# A minibinder against a glycosyltransferase family 1 protein

The target, a glycosyltransferase family 1 protein or one domain of it, offers the binder a serine-bearing loop, strands with aromatic and charged side chains, and a short helix. A 93-residue minibinder covers this surface, mainly with its second and third helices. All structures and outcomes here are computed, and none is measured.

Target sequence: MRRHFMICVDNRGYESSLEARKLYEVLIDRVAEKHHQIRVIDESGEDYLYPEKFFAPVRLPHSTKEKLELVTA

Starting binder: GEELSEEEIEEKIEEYEEEIKELEEEDLDPKDIKELKNFIEFVREYRRFGFRDIPADYQNKEIVKPLIKLGKLIEKIYRKAKRKKLAALLANQ

This is the structural model for those sequences.
Amino acid sequence: MRRHFMICVDNRGYESSLEARKLYEVLIDRVAEKHHQIRVIDESGEDYLYPEKFFAPVRLPHSTKEKLELVTA
Amino acid sequence: GEELSEEEIEEKIEEYEEEIKELEEEDLDPKDIKELKNFIEFVREYRRFGFRDIPADYQNKEIVKPLIKLGKLIEKIYRKAKRKKLAALLANQ
């Protein structure tokens, strides 16, 4: 199973949990998707729900994606 | 007491809301207070919409985990506030 990353584009109201312009691992959560929420492993190292509008998708070169997956494997 | 975890959850939410009001009186960073309020509001909003059709195991992720995070955030904010008050006192002396 491949790991998924998104970039935090807004951290207002969550400044101790998220940093803007930082990549975060995101977990699949079908219930959260129905409610416009995204499950994110934040700065605490635990997963929580955040508004999906605070994150943007990223397209990474496969060399970058491979390095990210190796670092966290 | 009741067998329903909803009553225990409500009690914990009320405890945190009261603690947040106390923290507001301590002249703390408004961003920290807003972050606490955002997590507590998420829990209250999710209870309105989420509990009725959500499996019990998902309840732990969406209600209990944010409540635990609230406790940890409150501890960090309180410690930061003590350091900030000391630094401000020293700068004004």
């Amino acid at each position: 199973m491949r790991r998924h990353f998104m970039i935090c584009v807004d951290n207002r109201g969550y400044e101790s949990s998220l940093e803007a312009r930082k990549l975060y691992e995101v977990l699949i959560d079908r219930v959260a998707e129905k409610h416009h929420q995204i499950r994110v492993i934040d700065e605490s190292g635990e997963d929580y729900l955040y508004p999906e509008k605070f994150f943007a998708p990223v397209r990474l070169p496969h060399s970058t994606k491979e390095k990210l997956e190796l670092v966290t494997a | 007491g009741e067998e329903l975890s909803e009553e225990e959850i409500e009690e914990k939410i009320e405890e945190y809301e009261e603690e947040i009001k106390e923290l507001e009186e301590e002249d703390l960073d408004p961003k920290d207070i807003k972050e606490l309020k955002n997590f507590i509001e998420f829990v209250r909003e999710y209870r309105r919409f989420g509990f009725r059709d959500i499996p019990a195991d998902y309840q732990n992720k969406e209600i209990v985990k944010p409540l635990i995070k609230l406790g940890k955030l409150i501890e960090k904010i309180y410690r930061k506030a003590k350091r900030k008050k000391l630094a401000a006192l020293l700068a004004n002396q």

Each variant is made from the running best and compared with it.

## P66H

Binder P66, in helix 3, only grazes target Y48. With histidine here, predicted binding is improved, and the variant becomes the running best. H66 rests against that tyrosine, and binder F51 gains contact with target H35. The imidazole probably covers the aromatic ring better, and removing proline may also steady the helix.

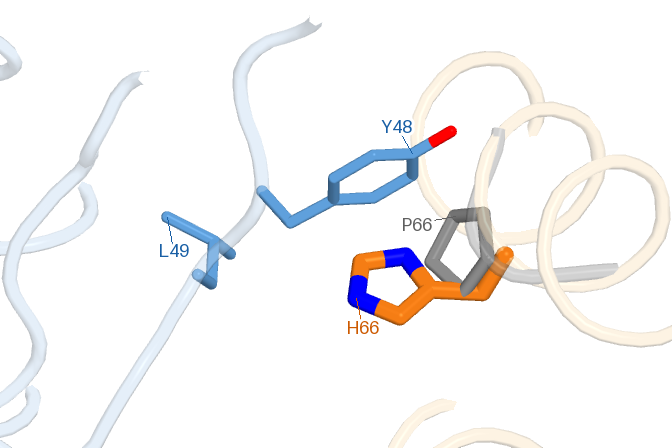
P66H beside target Y48 and L49, with the old side chain gray, the new one orange and target residues blue. The close-ups each come from a single predicted structure, whose polar contacts are dashed; the text goes by what most predictions agree on, which may be fewer bonds.

## F39H/Y46I

In binder helix 2, F39 lies against target Y14 and Y50, while Y46 brushes target Q37 and L49. The variant ranks lower and is set aside. H39 retains only Y14, and I46 makes no lasting contact. Reduced coverage of the target's tyrosines is plausible, though either replacement could be responsible.

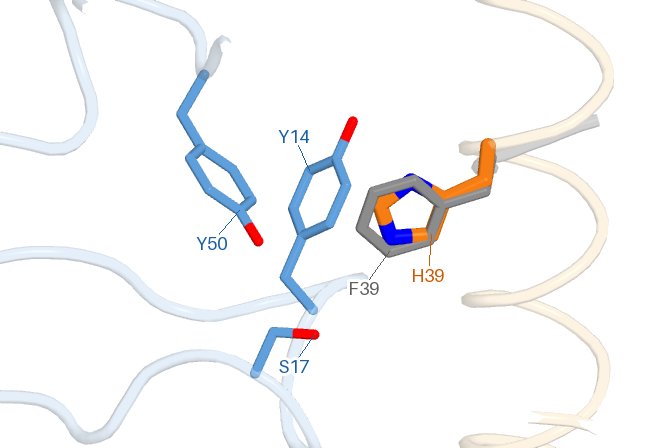
F39H with target Y14, S17 and Y50.

## F39D/K65Q

Binder F39 again gives up its ring, while K65, in helix 3, loses the charge that pairs with target D47. Predicted binding is greatly reduced, and no reliable arrangement emerges. Placing a carboxylate against aromatic rings is probably costly, but the two effects cannot be separated.

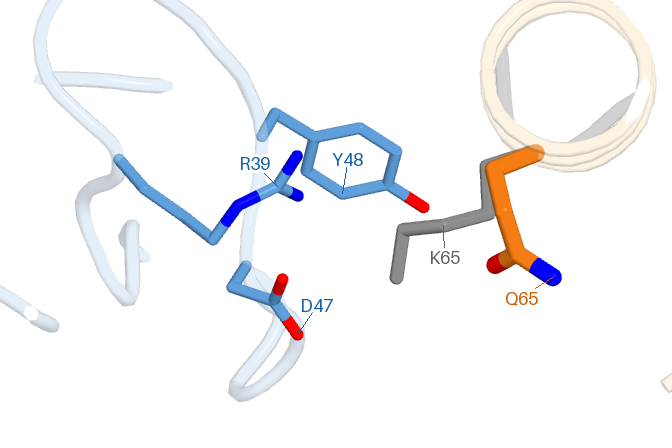
K65Q overlaid on the earlier design's pose, near target R39, D47 and Y48.

## I54K/K65L

Binder I54, in a loop, touches target V31 and H35; binder K65 bonds to the side chain and backbone of target D47. The modelled interaction gets much weaker. The binder shifts, neither new residue holds a contact, and binder F51 and D53 leave target H35. Losing the loop's hydrophobic contact may contribute.

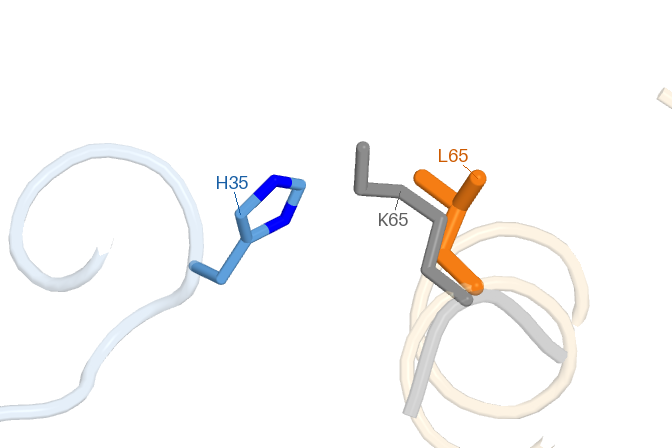
K65L near target H35, with the old binder overlaid on the new pose.

## K69I

Binder K69, in helix 3, forms a salt bridge with target D42, hydrogen-bonds to target S17 and leans on target Y48. This replacement is computed to be strongly unfavorable. Isoleucine keeps the tyrosine contact but neither polar bond, suggesting that the lysine's charged tip matters.

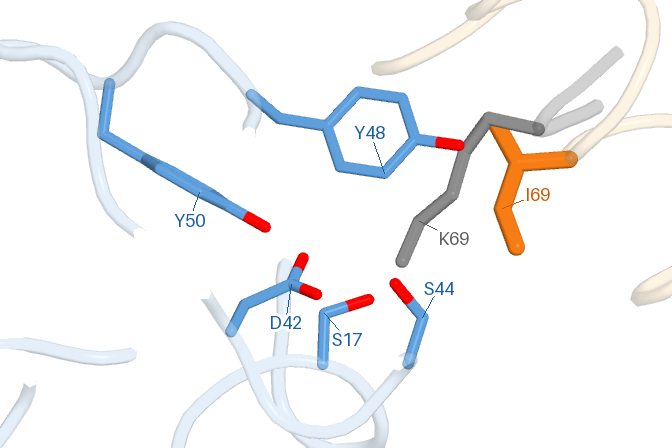
K69I among target S17, D42, S44, Y48 and Y50.

## E17A/H66E

Binder E17, in helix 1, has no persistent target contact, whereas H66 sits against target Y48. The pair ranks far lower, with no dependable placement of the binder. Glutamate may suit the tyrosine and its acidic neighbors poorly, although an indirect effect of E17A remains possible.

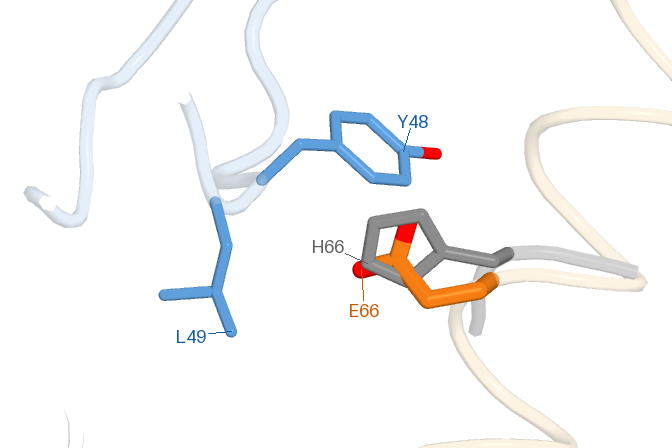
H66E overlaid on the earlier design's pose, beside target Y48 and L49.

## E35V

Binder E35, in helix 2, nestles into the target's G13–S17 loop, hydrogen-bonding to the backbone of E15, S16 and S17 and to both serine side chains. With valine, predicted binding is sharply reduced and the pose becomes uncertain. Valine cannot accept these bonds, which apparently outweigh any repulsion between the glutamate and target E15.

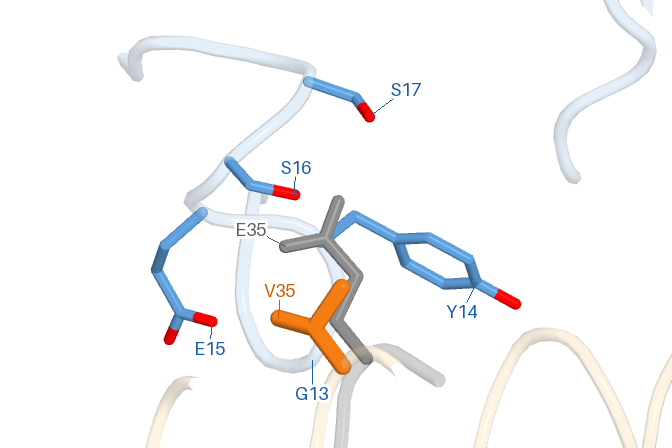
E35V at target G13, Y14, E15, S16 and S17.

## F39M

Methionine replaces the binder ring that spans target Y14 and Y50. The modelled interaction gets weaker. M39 has no consistent contact, and binder H66 loses target Y48, although binder K69 gains a hydrogen bond to target Y50. Hydrophobicity alone seems insufficient here; a flat, nonpolar ring probably fits best.

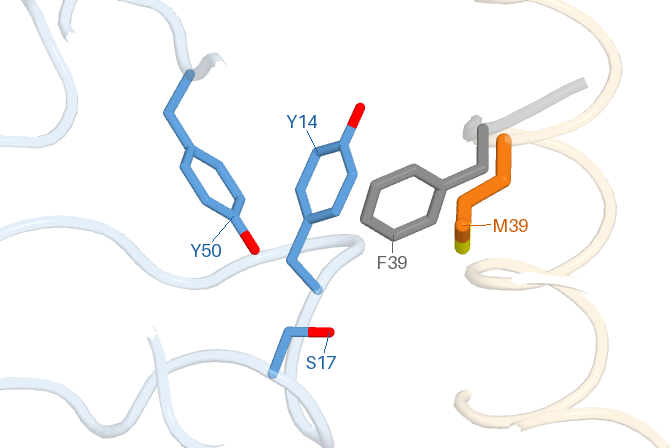
F39M with target Y14, S17 and Y50.

## N38Y/K76Q

Binder N38, in helix 2, hydrogen-bonds to the backbone of target G13 and touches Y14; binder K76, in helix 3, skims target S16. Together the replacements are computed to be highly unfavorable. Y38 contacts G13 and Y14 without the hydrogen bond, and Q76 makes no regular contact. The missing bond is a likely cause, though not an isolated one.

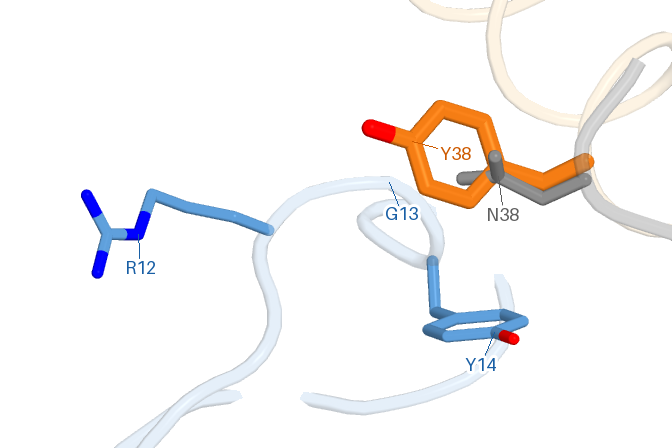
N38Y beside target R12, G13 and Y14.

## Y58I/E62K

In binder helix 3, Y58 hydrogen-bonds to target D29 and R39 and covers V31. Binder E62 pairs with target R39 and touches L49. The variant ranks much lower and finds no convincing pose. Isoleucine lacks the tyrosine's hydroxyl, and lysine brings positive charge toward an arginine; either could disrupt this patch.

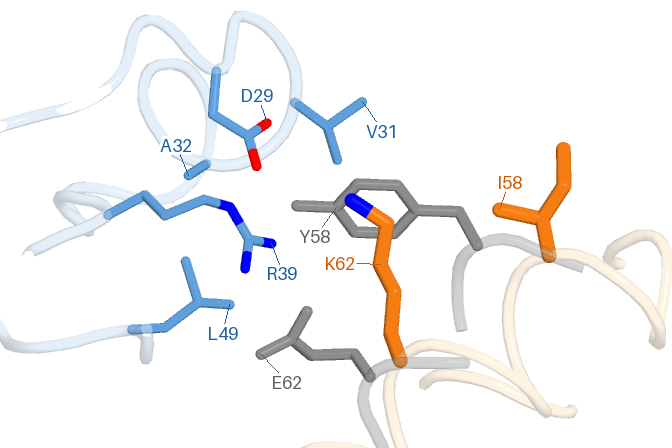
Y58I/E62K overlaid on the earlier design's pose, with target D29, V31, A32, R39 and L49.

## F42M/E62T

Binder F42, in helix 2, and E62 both contact target L49, with E62 also forming its salt bridge to target R39. The modelled interaction gets stronger, making this the running best. M42 reaches target Q37 and L49, and T62 hydrogen-bonds to R39. Binder Y46 gains contact with target L49, and binder K65 pairs with target E46. The slimmer and shorter side chains may let the helices settle closer, but neither earns the credit alone.

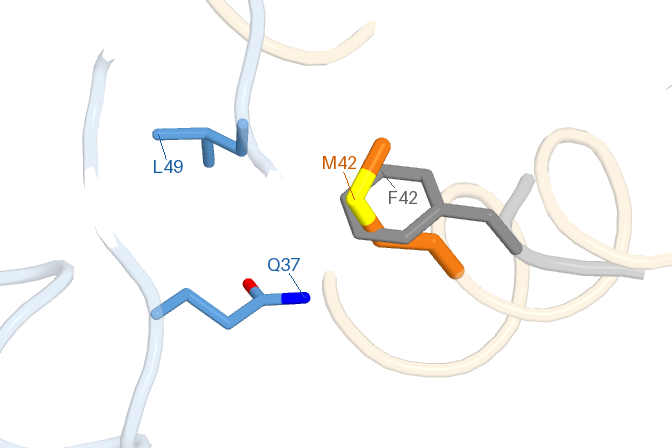
F42M with target Q37 and L49.

## K69I on the F42M/E62T background

Binder K69 still links target S17, D42 and Y48 when isoleucine is tried in this new setting. Predicted binding is again greatly reduced, this time without a trustworthy pose. The changes elsewhere apparently cannot compensate for losing the lysine's polar bonds.

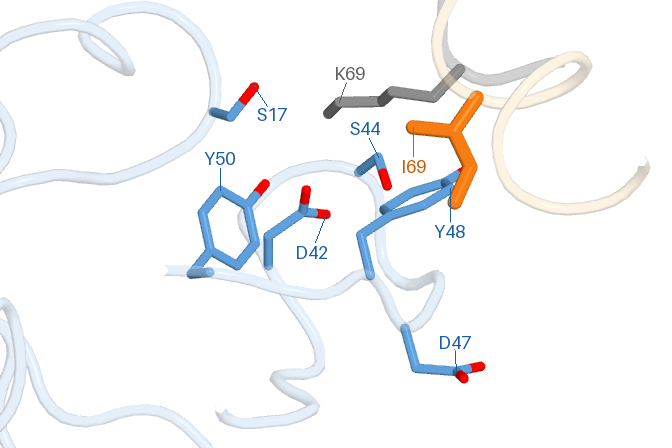
K69I overlaid on the earlier design's pose, among target S17, D42, S44, D47, Y48 and Y50.

## R48F/F49G

Binder R48, at the end of helix 2, has no stable target contact; binder F49, in the following loop, touches target H35. The variant ranks higher and becomes the running best. Neither new residue engages the target, but binder F51 takes over at H35. Glycine may ease the turn, though the contacts do not clearly explain the gain.

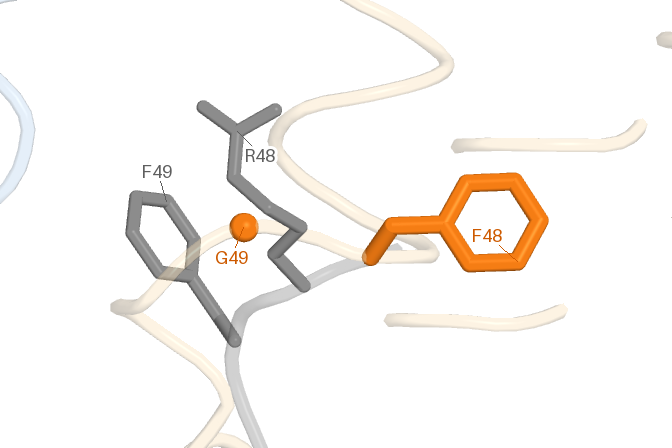
R48F/F49G with the old binder overlaid on the new pose and no target residue near enough to draw.

## D53Y/Y58R

Binder D53, in the loop, lightly touches target K34, while Y58 hydrogen-bonds to target D29 and lies against V31. The modelled interaction becomes far weaker. Neither new side chain holds the target, and binder Y46 loses target Q37. Arginine could in principle pair with D29, but may be a poor substitute for the ring over V31; D53Y could also contribute.

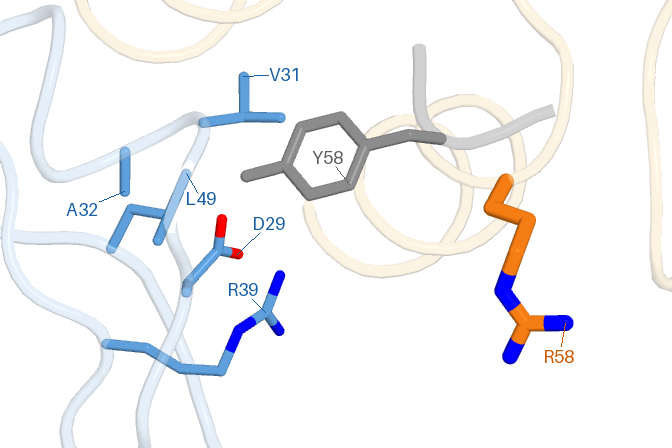
Y58R near target D29, V31, A32, R39 and L49.

## F51P/K65V

Binder F51 contacts target H35, and binder K65 forms salt bridges with target E46 and D47 while touching Y48. Predicted binding is essentially unchanged, so the running best stays. P51 leaves H35, which binder I54 now reaches, and V65 keeps the Y48 contact. These salt bridges thus appear dispensable, at least in this combination.

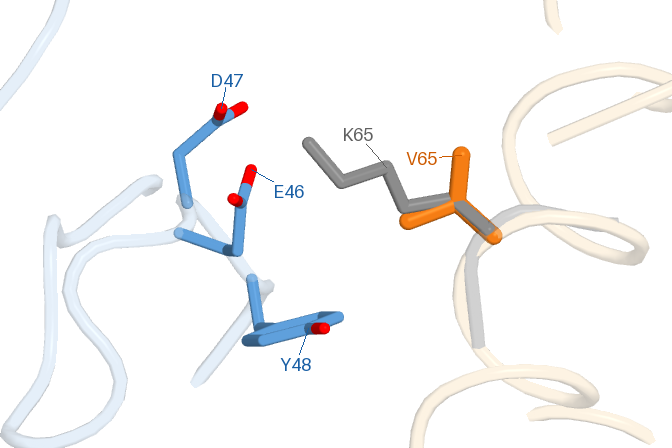
K65V beside target E46, D47 and Y48.

## F51L

Leucine replaces the binder loop's phenylalanine against target H35. The variant ranks about the same and is not adopted. L51 maintains the contact, suggesting that this edge of the interface does not need an aromatic ring.

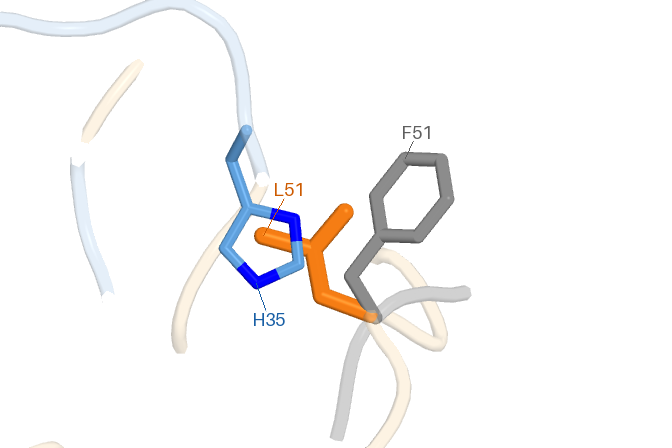
F51L beside target H35.

## E35V/K69G

Binder E35 hydrogen-bonds throughout the target's serine-bearing loop, and binder K69 joins target S17 to D42. Replacing both is computed to be very unfavorable. V35 touches target Y14 and S16, while G69 scarcely reaches target Y48. A new hydrogen bond from binder D32 to target S16 apparently cannot make up for the lost polar network.

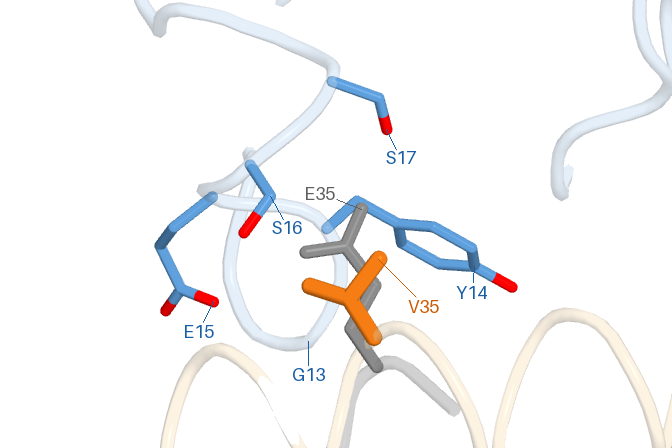
E35V against target G13, Y14, E15, S16 and S17.

## K65E/K69Q

Binder K65 pairs with target E46 and D47, and binder K69 with target D42. The variant ranks far lower and is discarded. E65 finds a salt bridge with target R39 but sits near the like-charged D47; Q69 hydrogen-bonds to target Y48 instead of holding S17 and D42. Both repulsion and the lost lysine bonds may contribute.

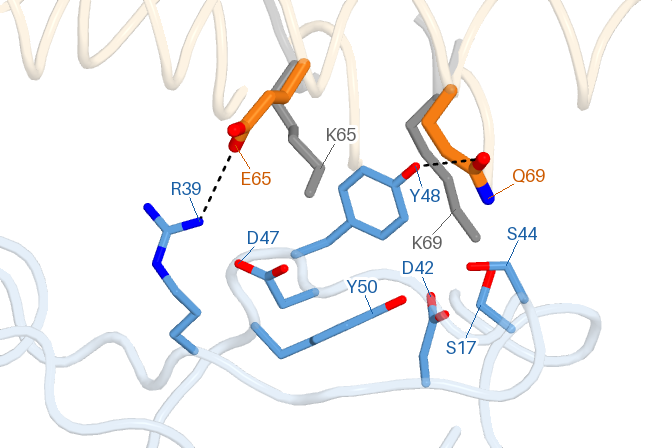
K65E/K69Q among target S17, R39, D42, S44, D47, Y48 and Y50.

## The final design

The best design overall carries F42M/R48F/F49G/E62T/P66H. It ranks far higher than the start, and its interface is predicted with confidence.

Final binder: GEELSEEEIEEKIEEYEEEIKELEEEDLDPKDIKELKNFIEMVREYRFGGFRDIPADYQNKTIVKHLIKLGKLIEKIYRKAKRKKLAALLANQ

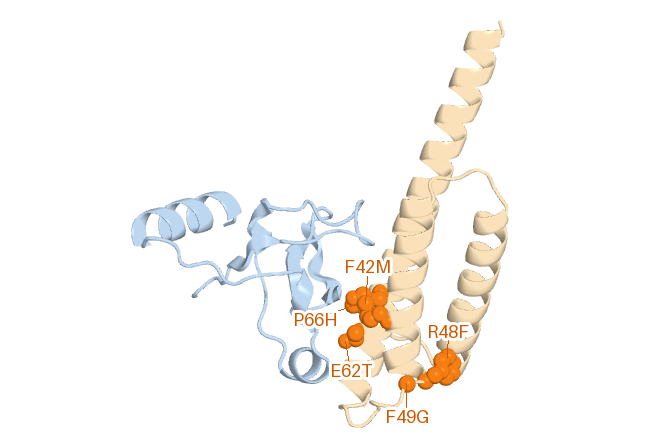
The final complex, with the target pale blue, the binder pale orange and side chains that differ from the start as orange spheres.

## What this target wants from a binder

The predictions favor glutamate at binder position 35 to hydrogen-bond with the target's G13–S17 loop, and lysine at 69 to link target S17 and D42. They also favor phenylalanine at 39 across target Y14 and Y50, and histidine over proline at 66 against target Y48. Single replacements support each of these preferences.

Evidence from paired replacements is less direct. It supports keeping binder N38 at the backbone of target G13, binder I54 at target V31, and binder Y58 at target D29 and V31. Binder M42 and T62 are favored together near target L49, as are binder F48 and G49 just outside the interface. Binder position 51 tolerates leucine, and 65 accepts valine when paired with proline at 51.

The models argue against trading the polar bonds at binder 35 and 69 for hydrophobic contact, or giving up the phenyl ring at 39. More tentatively, they disfavor acidic residues at binder 39, 65 and 66, and positive charge at 54, 58 and 62.